This notebook follows a nanobody (VHH) of 123 residues as it is mutated against a predicted RNA-binding protein from Acidobacteriota that contains a PUA-like domain; the target chain shown may be only one domain of it.

Target: MPYLLKSEPDKYSYDDLLRDGETTWDGIKNNQALIYLRNMKKGEKLVIYHSNVGKAAIGTASVVSNGTDPDDPKTPIVRIKPGKRLKREKTLDDLRNSPLFTDSLLFRQFRLSVVPITDEQYDWLVHG

Starting design: QVQLQESGGGLVQAGGSLRLSCAASERTDGIVAVGWFRQAPGREREFLAQIRWRGSITYYAESVKDRTTISRDNAKNTVYLEMNNLNADDTGIYFCAAREGIGGDAVKAYDYWGQGTQVTVSS

Backbone model:
């Protein structure tokens, strides 16, 4: 199951992810987002979405690993790596106008920064 | 707001070791990780290591991982950096920093910074 990950570009942009080559997707405090993080599997498909400024899906990523810290076992340790920038960014308005996103958690829970998406939604973000 | 204070800098002989401390004062509730950076004269700030605030997982810059250790004393809210086999290229200002958000080795990912402590390596 693919996921959309929100990040504020002033804090950590897709360019930062490309430069790092791999990073830990930590700093998530929302309990529902943590549940989604725990369910991620190695190789899971991801879309990075810039929130706050330049609100748009920007590029793809994938899960490298999902584990635990023995001294903090409730917090998932998810490592991700970048894929490719989308050929065409999909703005928040693009998503609002797409019938694929009519009842999306993206709109129903605006503060949720880890959002499960369907394979069809993923394919549209990447190819549409 | 968390405040960070580095200590333990000074003059060190080449081949020697450093042990720096980063004391966190005030609230740490939102802190995800603490890292160490350094800035040599005329150069950009460079990531060295980070440790998760509520755990034990550490990450190191490849260039220093063989001679560097980051650790934390929970009772003192203090993070330590040890680095062995120092040389002149290790001279610079060493900063500790804390982040609340998504982690990497990027300077802008770190929200709170100490004032820095000077380390000078002499031959």
């Amino acid at each position: 199951m693919p996921y959309l990950l929100k990040s504020e570009p002033d804090k950590y942009s897709y360019d930062d992810l490309l430069r790092d080559g791999e990073t830990t997707w930590d700093g998530i405090k929302n309990n529902q987002a943590l549940i989604y993080l725990r369910n991620m599997k190695k190789g899971e498909k991801l879309v990075i979405y810039h929130s706050n400024v330049g609100k748009a899906a920007i590029g793809t990523a994938s899960v490298v690993s999902n584990g635990t810290d023995p001294d903090d076992p409730k917090t998932p340790i998810v490592r991700i790596k970048p894929g490719k920038r989308l050929k065409r960014e999909k703005t928040l308005d693009d998503l609002r106008n797409s019938p694929l996103f009519t009842d999306s958690l993206l709109f129903r829970q605006f503060r949720l920064s880890v959002v499960p998406i369907t394979d069809e939604q993923y394919d549209w973000l990447v190819h549409g | 707001q968390v405040q960070l204070q580095e200590s333990g800098g000074g003059l060190v002989q080449a081949g020697g070791s450093l042990r720096l401390s980063c004391a966190a004062s005030e609230r740490t509730d939102g802190i995800v990780a603490v890292g160490w950076f350094r800035q040599a004269p005329g150069r950009e700030r460079e990531f060295l290591a980070q440790i998760r605030w509520r755990g034990s997982i550490t990450y190191y810059a490849e260039s220093v991982k063989d001679r560097t250790t980051i650790s934390r004393d929970n009772a003192k809210n203090t993070v330590y950096l040890e680095m062995n086999n120092l040389n002149a290229d290790d001279t610079g200002i060493y900063f500790c920093a804390a982040r609340e958000g998504i982690g990497g080795d990027a300077v802008k990912a770190y929200d709170y910074w100490g004032q820095g402590t000077q380390v000078t390596v002499s031959s």

Numbering runs straight along each chain, not by an antibody scheme. Every structure and every binding effect here is computed, not measured, and may be wrong.

The starting nanobody sits on an acidic stretch of the target with all three of its loops. In CDR1, V32 rests against the target's D26. In CDR2, R52 forms salt bridges with D69 and D72 and lies along I77; S56 hydrogen-bonds to D69 and D71; I57 covers D69 and I77; Y59 hydrogen-bonds to T24 and leans on R79. In CDR3, R99 pairs with D26, I102 sits against Y12 and W25, K108 pairs with D16, and D111 pairs with K11. D105, also in CDR3, lies near the target's D20, which carries the same charge. This is the first template, and each mutant is compared with the template of its moment.

The first mutant is G101E, in CDR3. G101 has only slight contact with the target's D26 and G27. The G101E variant is set against the template, and its predicted binding to the target is found to be inferior. E101 reaches K11, an opposite charge, but it also comes close to the target's E8. Repulsion between the two acids probably outweighs the gain. The template stays.

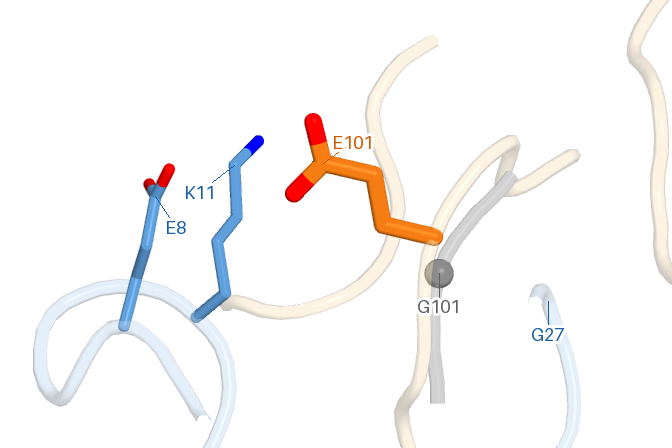
Close-up of G101E with the target's E8, K11 and G27; the old side chain is gray, the new one orange and the target's residues blue. These views use one predicted model apiece and draw its polar contacts as dashes; a bond that most other predictions lack is treated as absent in the text.

The next mutation is A109S, near the end of CDR3. A109 makes only light contact with the target's K11, and its methyl group cannot hydrogen-bond. Predicted outcome: gain of affinity. The S109 side chain hydrogen-bonds to the backbone of K11, and this added polar contact is the likely reason. A109S is carried forward as the new template.

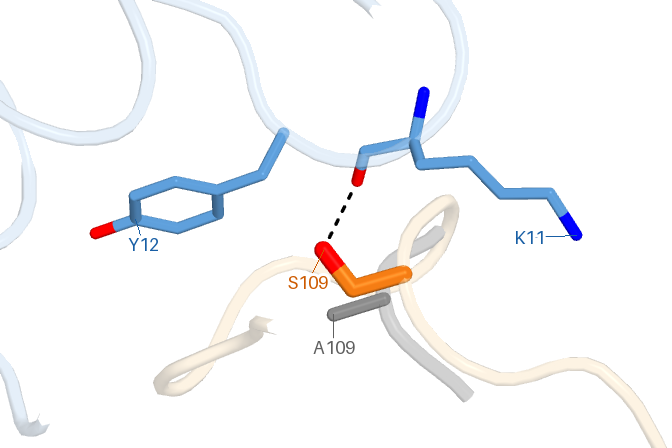
Close-up of A109S with the target's K11 and Y12.

The same position changes again in S109Y. S109 holds its hydrogen bond to the backbone of K11. Versus the template, S109Y is predicted to bind better. Y109 gives up that bond, covers the target's Y12, D16 and D20, and hydrogen-bonds to D20. The larger aromatic surface, still with a polar group, probably accounts for the gain. Elsewhere, R52 swaps its salt bridges with D69 and D72 for one with D26, and K108 now lies near the target's R19, a like charge. S109Y becomes the template.

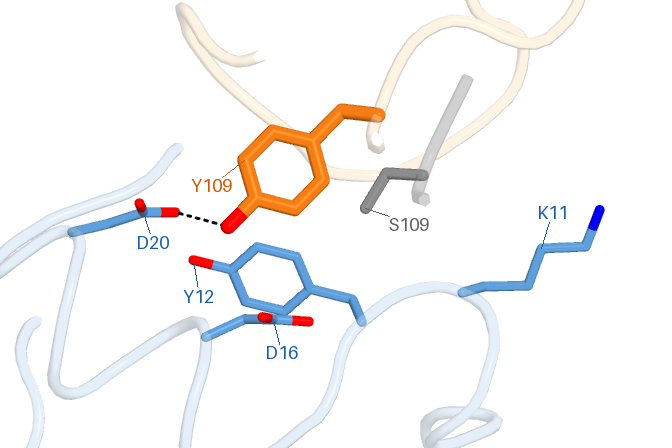
Close-up of S109Y with the target's K11, Y12, D16 and D20.

Now a double mutant, R52Y + K108R. In this template R52 pairs with D26 and lies along I77, while K108 pairs with D16 close to R19. The R52Y + K108R variant is set against the template, and its predicted binding is found to be far inferior. Y52 keeps a hydrogen bond to D26 but loses its charge and the contact with I77. R108 still pairs with D16 and still sits near R19. Losing a positive charge among acidic residues is a likely part of the cost, though the pair alone cannot divide the blame. The template stays.

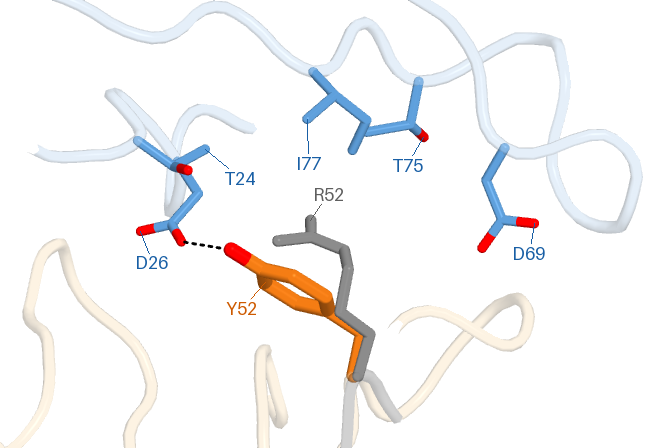
Close-up of R52Y, from the double mutant, with the target's T24, D26, D69, T75 and I77.

R52Y is then made alone, on the same template, so the same salt bridge with D26 and the same contact with I77 are at stake. Predicted outcome: loss of affinity, smaller than that of the double mutant. Y52 again hydrogen-bonds to D26, and Y59 recovers a hydrogen bond to T24, yet I57 loses its contact with I77. R52Y therefore seems costly by itself here, probably through the lost charge, and K108R appears to add to the damage. The template stays.

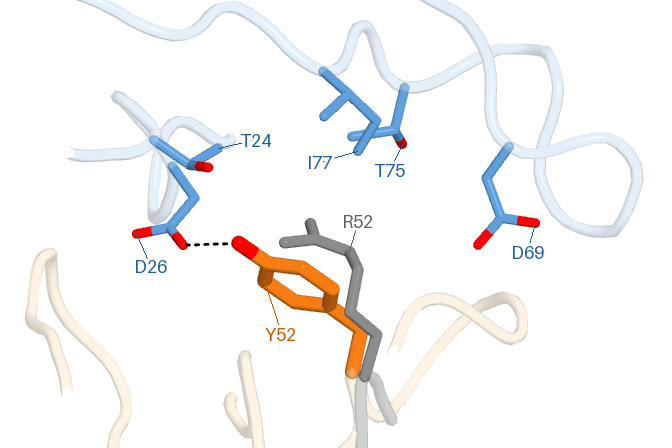
Close-up of R52Y alone with the target's T24, D26, D69, T75 and I77.

Two CDR3 mutations come together in Y109F + D111Q. Y109 covers Y12, D16 and D20 and hydrogen-bonds to D20; D111 forms a salt bridge with K11. Versus the template, Y109F + D111Q is predicted to bind worse. F109 keeps the contact with Y12 and D16 but has no hydroxyl for D20, and Q111, being neutral, has no lasting contact with the target. Either loss could matter, and this mutant does not separate them. The template stays.

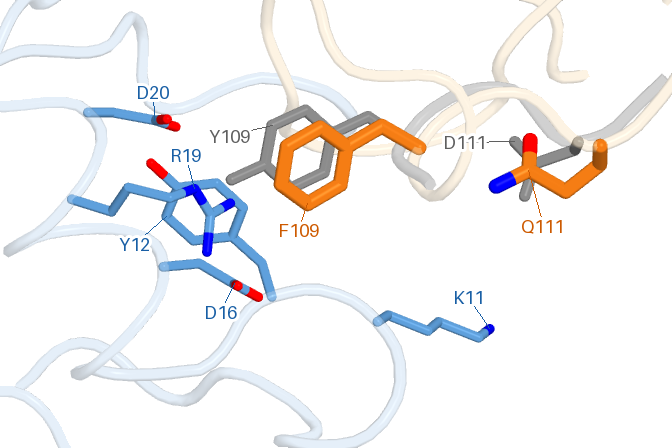
Close-up of Y109F and D111Q with the target's K11, Y12, D16, R19 and D20.

R52S puts a short polar side chain in CDR2 where R52 pairs with D26 and lies along I77. The R52S variant is set against the template, and its predicted binding is found to be far inferior. S52 makes only slight contact with D69. Y59 gains contacts with T24 and R79, which evidently do not compensate. Serine probably lacks both the charge and the length that R52 brings; tyrosine, which still reaches D26, loses less. The template stays.

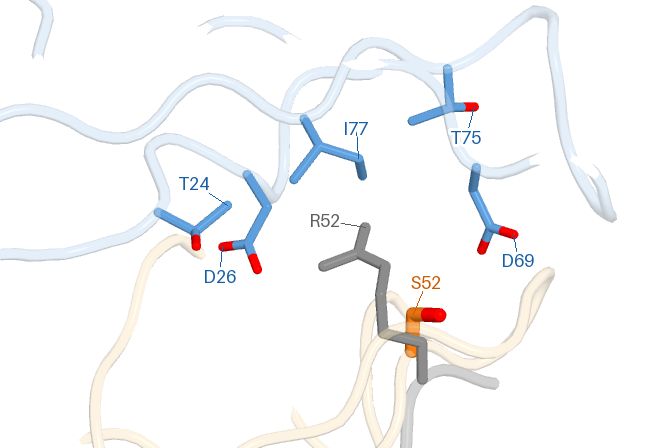
Close-up of R52S with the target's T24, D26, D69, T75 and I77.

G55V changes a CDR2 glycine that lightly touches the target's D69, D71 and D72. Predicted outcome: large loss of affinity. The whole binder shifts on the target. V55 keeps no lasting contact, S56 loses its hydrogen bonds to D69, and R52 leaves I77, while D105 picks up a salt bridge with R79. A bulkier, nonpolar side chain probably suits this crowded acidic corner poorly. The template stays.

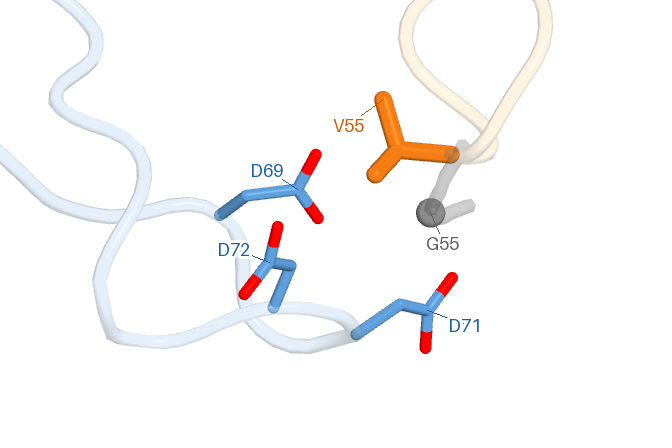
Close-up of G55V with the target's D69, D71 and D72.

Position 109 returns with Y109H. Y109 is still lying over Y12, D16 and D20, with its hydrogen bond to D20. Versus the template, Y109H is predicted to bind worse. H109 holds on to Y12 and D16 but loses D20 altogether. The smaller ring, without that hydrogen bond, is the likely reason. The template stays.

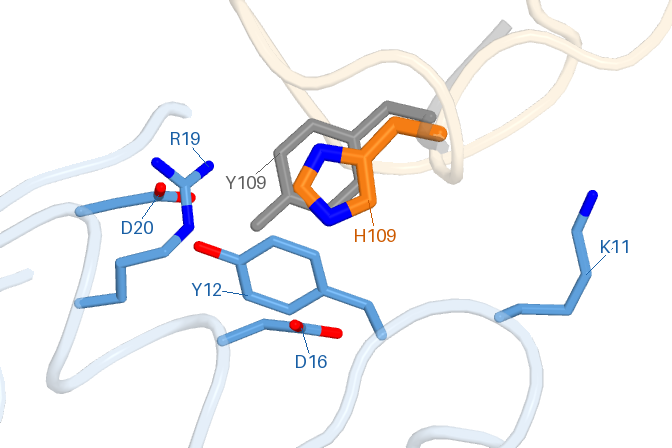
Close-up of Y109H with the target's K11, Y12, D16, R19 and D20.

D105R + Y109S reverses the charge at one CDR3 position and returns serine to the other. In this template D105 has no lasting contact with the target, while Y109 has its contacts with Y12, D16 and D20. The D105R + Y109S variant is set against the template, and its predicted binding is found to be superior. R105 lies against D20 and hydrogen-bonds to it through its backbone; S109 hydrogen-bonds to K11 through both backbone and side chain. R52 returns to D69 and D72. A positive side chain beside the acidic D20 is a plausible source of the gain, but the two mutations are not tested apart. Both are carried forward in the new template.

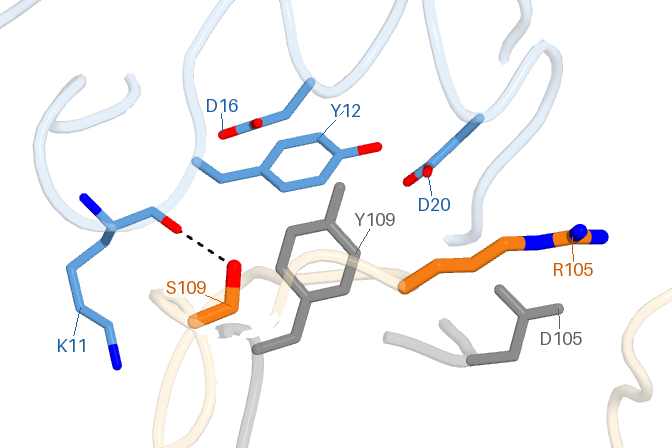
Close-up of Y109S and D105R with the target's K11, Y12, D16 and D20.

G30Y is in CDR1, where G30 lightly touches the target's K29. Predicted outcome: no change in affinity. Y30 also makes only slight contact with K29, so the added ring probably finds little to rest on. The template stays.

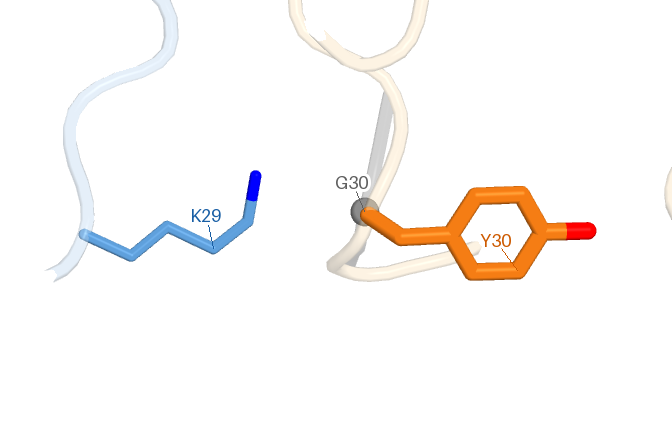
Close-up of G30Y with the target's K29.

G30E places an acid at the same spot, facing the same lysine. Versus the template, G30E is predicted to bind equally well. Despite the opposite charges, E30 touches K29 as lightly as glycine does, which probably explains the flat result. The template stays.

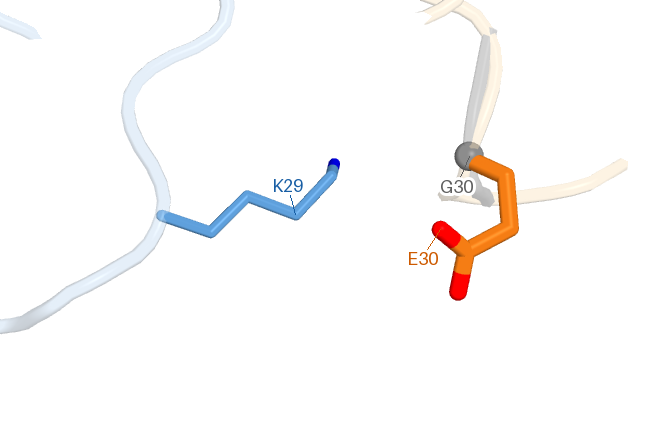
Close-up of G30E with the target's K29.

S56N is in CDR2. S56 hydrogen-bonds to D69 through its backbone, and its side chain hydrogen-bonds to D69 and D71. The S56N variant is set against the template, and its predicted binding is found to be inferior. N56 keeps only the backbone bond. R52 loses its salt bridge with D69, and I57 loses its backbone hydrogen bond there. The larger amide probably fits less well than the small hydroxyl. The template stays.

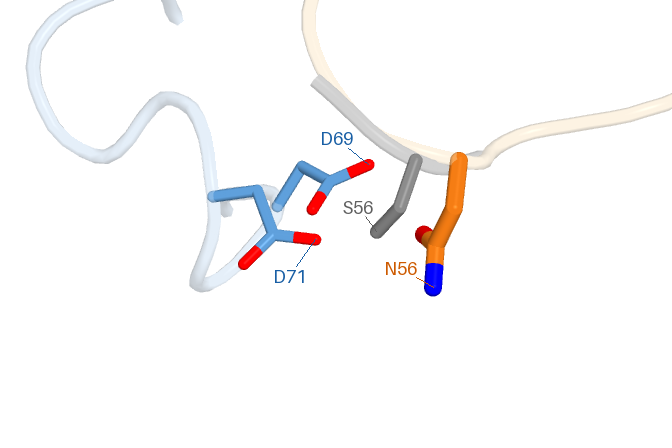
Close-up of S56N with the target's D69 and D71.

R54K keeps the positive charge at a CDR2 position that lightly touches D69 and D72. Predicted outcome: no change in affinity. K54 touches D71 and D72 just as lightly, and the retained charge fits the flat result. The template stays.

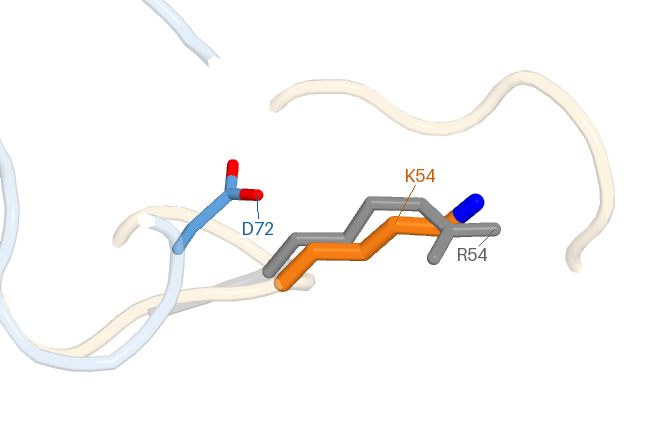
Close-up of R54K with the target's D72.

R54H + G104K pairs that CDR2 position with a CDR3 glycine that lightly touches Y12, D20 and T23. Versus the template, R54H + G104K is predicted to bind equally well. H54 rests on D72. K104 reaches D20 and T23 and hydrogen-bonds to the backbone of E22, but it nears the positive R79, and G103 loses its backbone hydrogen bond to T23. Gains and losses probably offset one another. The template stays.

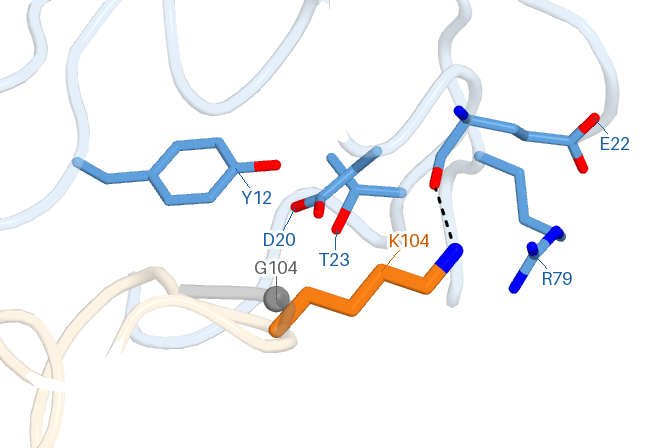
Close-up of G104K, from the double mutant, with the target's Y12, D20, E22, T23 and R79.

R52Y + K108S removes two positive charges. R52 pairs with D69 and D72; K108 pairs with D16 and hydrogen-bonds to the backbone of P9. The R52Y + K108S variant is set against the template, and its predicted binding is found to be indistinguishable. Y52 hydrogen-bonds to D26, and S108 to the backbone of K11. The contacts do not readily explain why losing these salt bridges costs nothing here. The template stays.

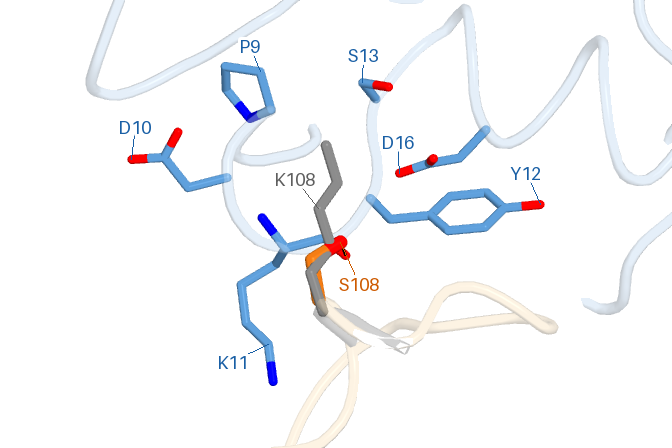
Close-up of K108S, from the double mutant, with the target's P9, D10, K11, Y12, S13 and D16.

R54G + G104S strips the side chain from one lightly touching position and adds a small polar one at the other. Predicted outcome: loss of affinity. Direct contacts at both positions remain slight, while the backbone hydrogen bonds from G103 to T23 and from R105 to D20 disappear. Those losses may contribute, but the mutations cannot be separated. The template stays.

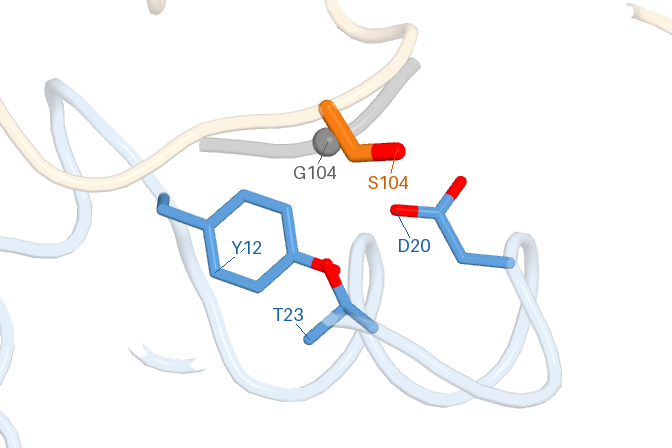
Close-up of G104S, from the double mutant, with the target's Y12, D20 and T23.

The last template is therefore the best design of the run. It differs from the starting nanobody by D105R and A109S, and its predicted binding is far better.

Final design: QVQLQESGGGLVQAGGSLRLSCAASERTDGIVAVGWFRQAPGREREFLAQIRWRGSITYYAESVKDRTTISRDNAKNTVYLEMNNLNADDTGIYFCAAREGIGGRAVKSYDYWGQGTQVTVSS

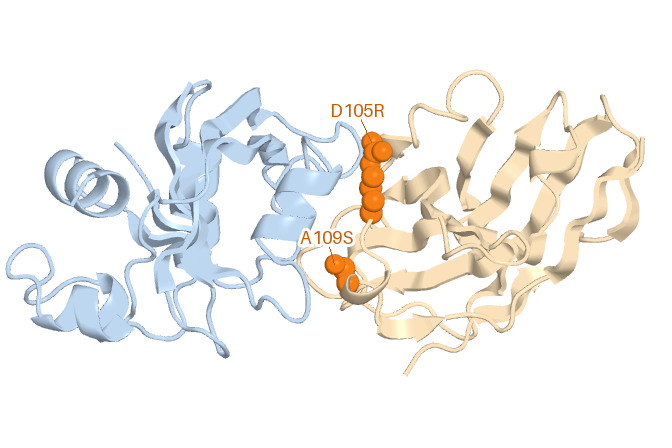
The whole final complex, with the target pale blue, the binder pale orange and the side chains that differ from the start shown as orange spheres.

This target presents many acids, D16, D20, D26, D69, D71 and D72, with K11 among them, and the predictions favor a binder that answers each charge. Position 52 favors a long positive side chain: tyrosine alone costs affinity and serine costs more, though tyrosine is tolerated alongside K108S in the later template. Position 56 favors a small hydroxyl near D69 and D71, and position 55 favors glycine. Position 105 seems to favor a positive residue near D20, on the evidence of one paired mutant. Position 109 favors a group that can hydrogen-bond: serine to K11, or tyrosine to D20; histidine falls short of tyrosine, as does phenylalanine in a paired test. An acid at 111 suits K11, though its loss is tested only alongside Y109F. Lysine at 108 makes good contacts with D16, but its importance remains unsettled. Positions 30 and 54 leave more freedom, although removing the side chain at 54 is suspect. What to avoid is an acid near E8, bulk at 55, and short neutral replacements for R52.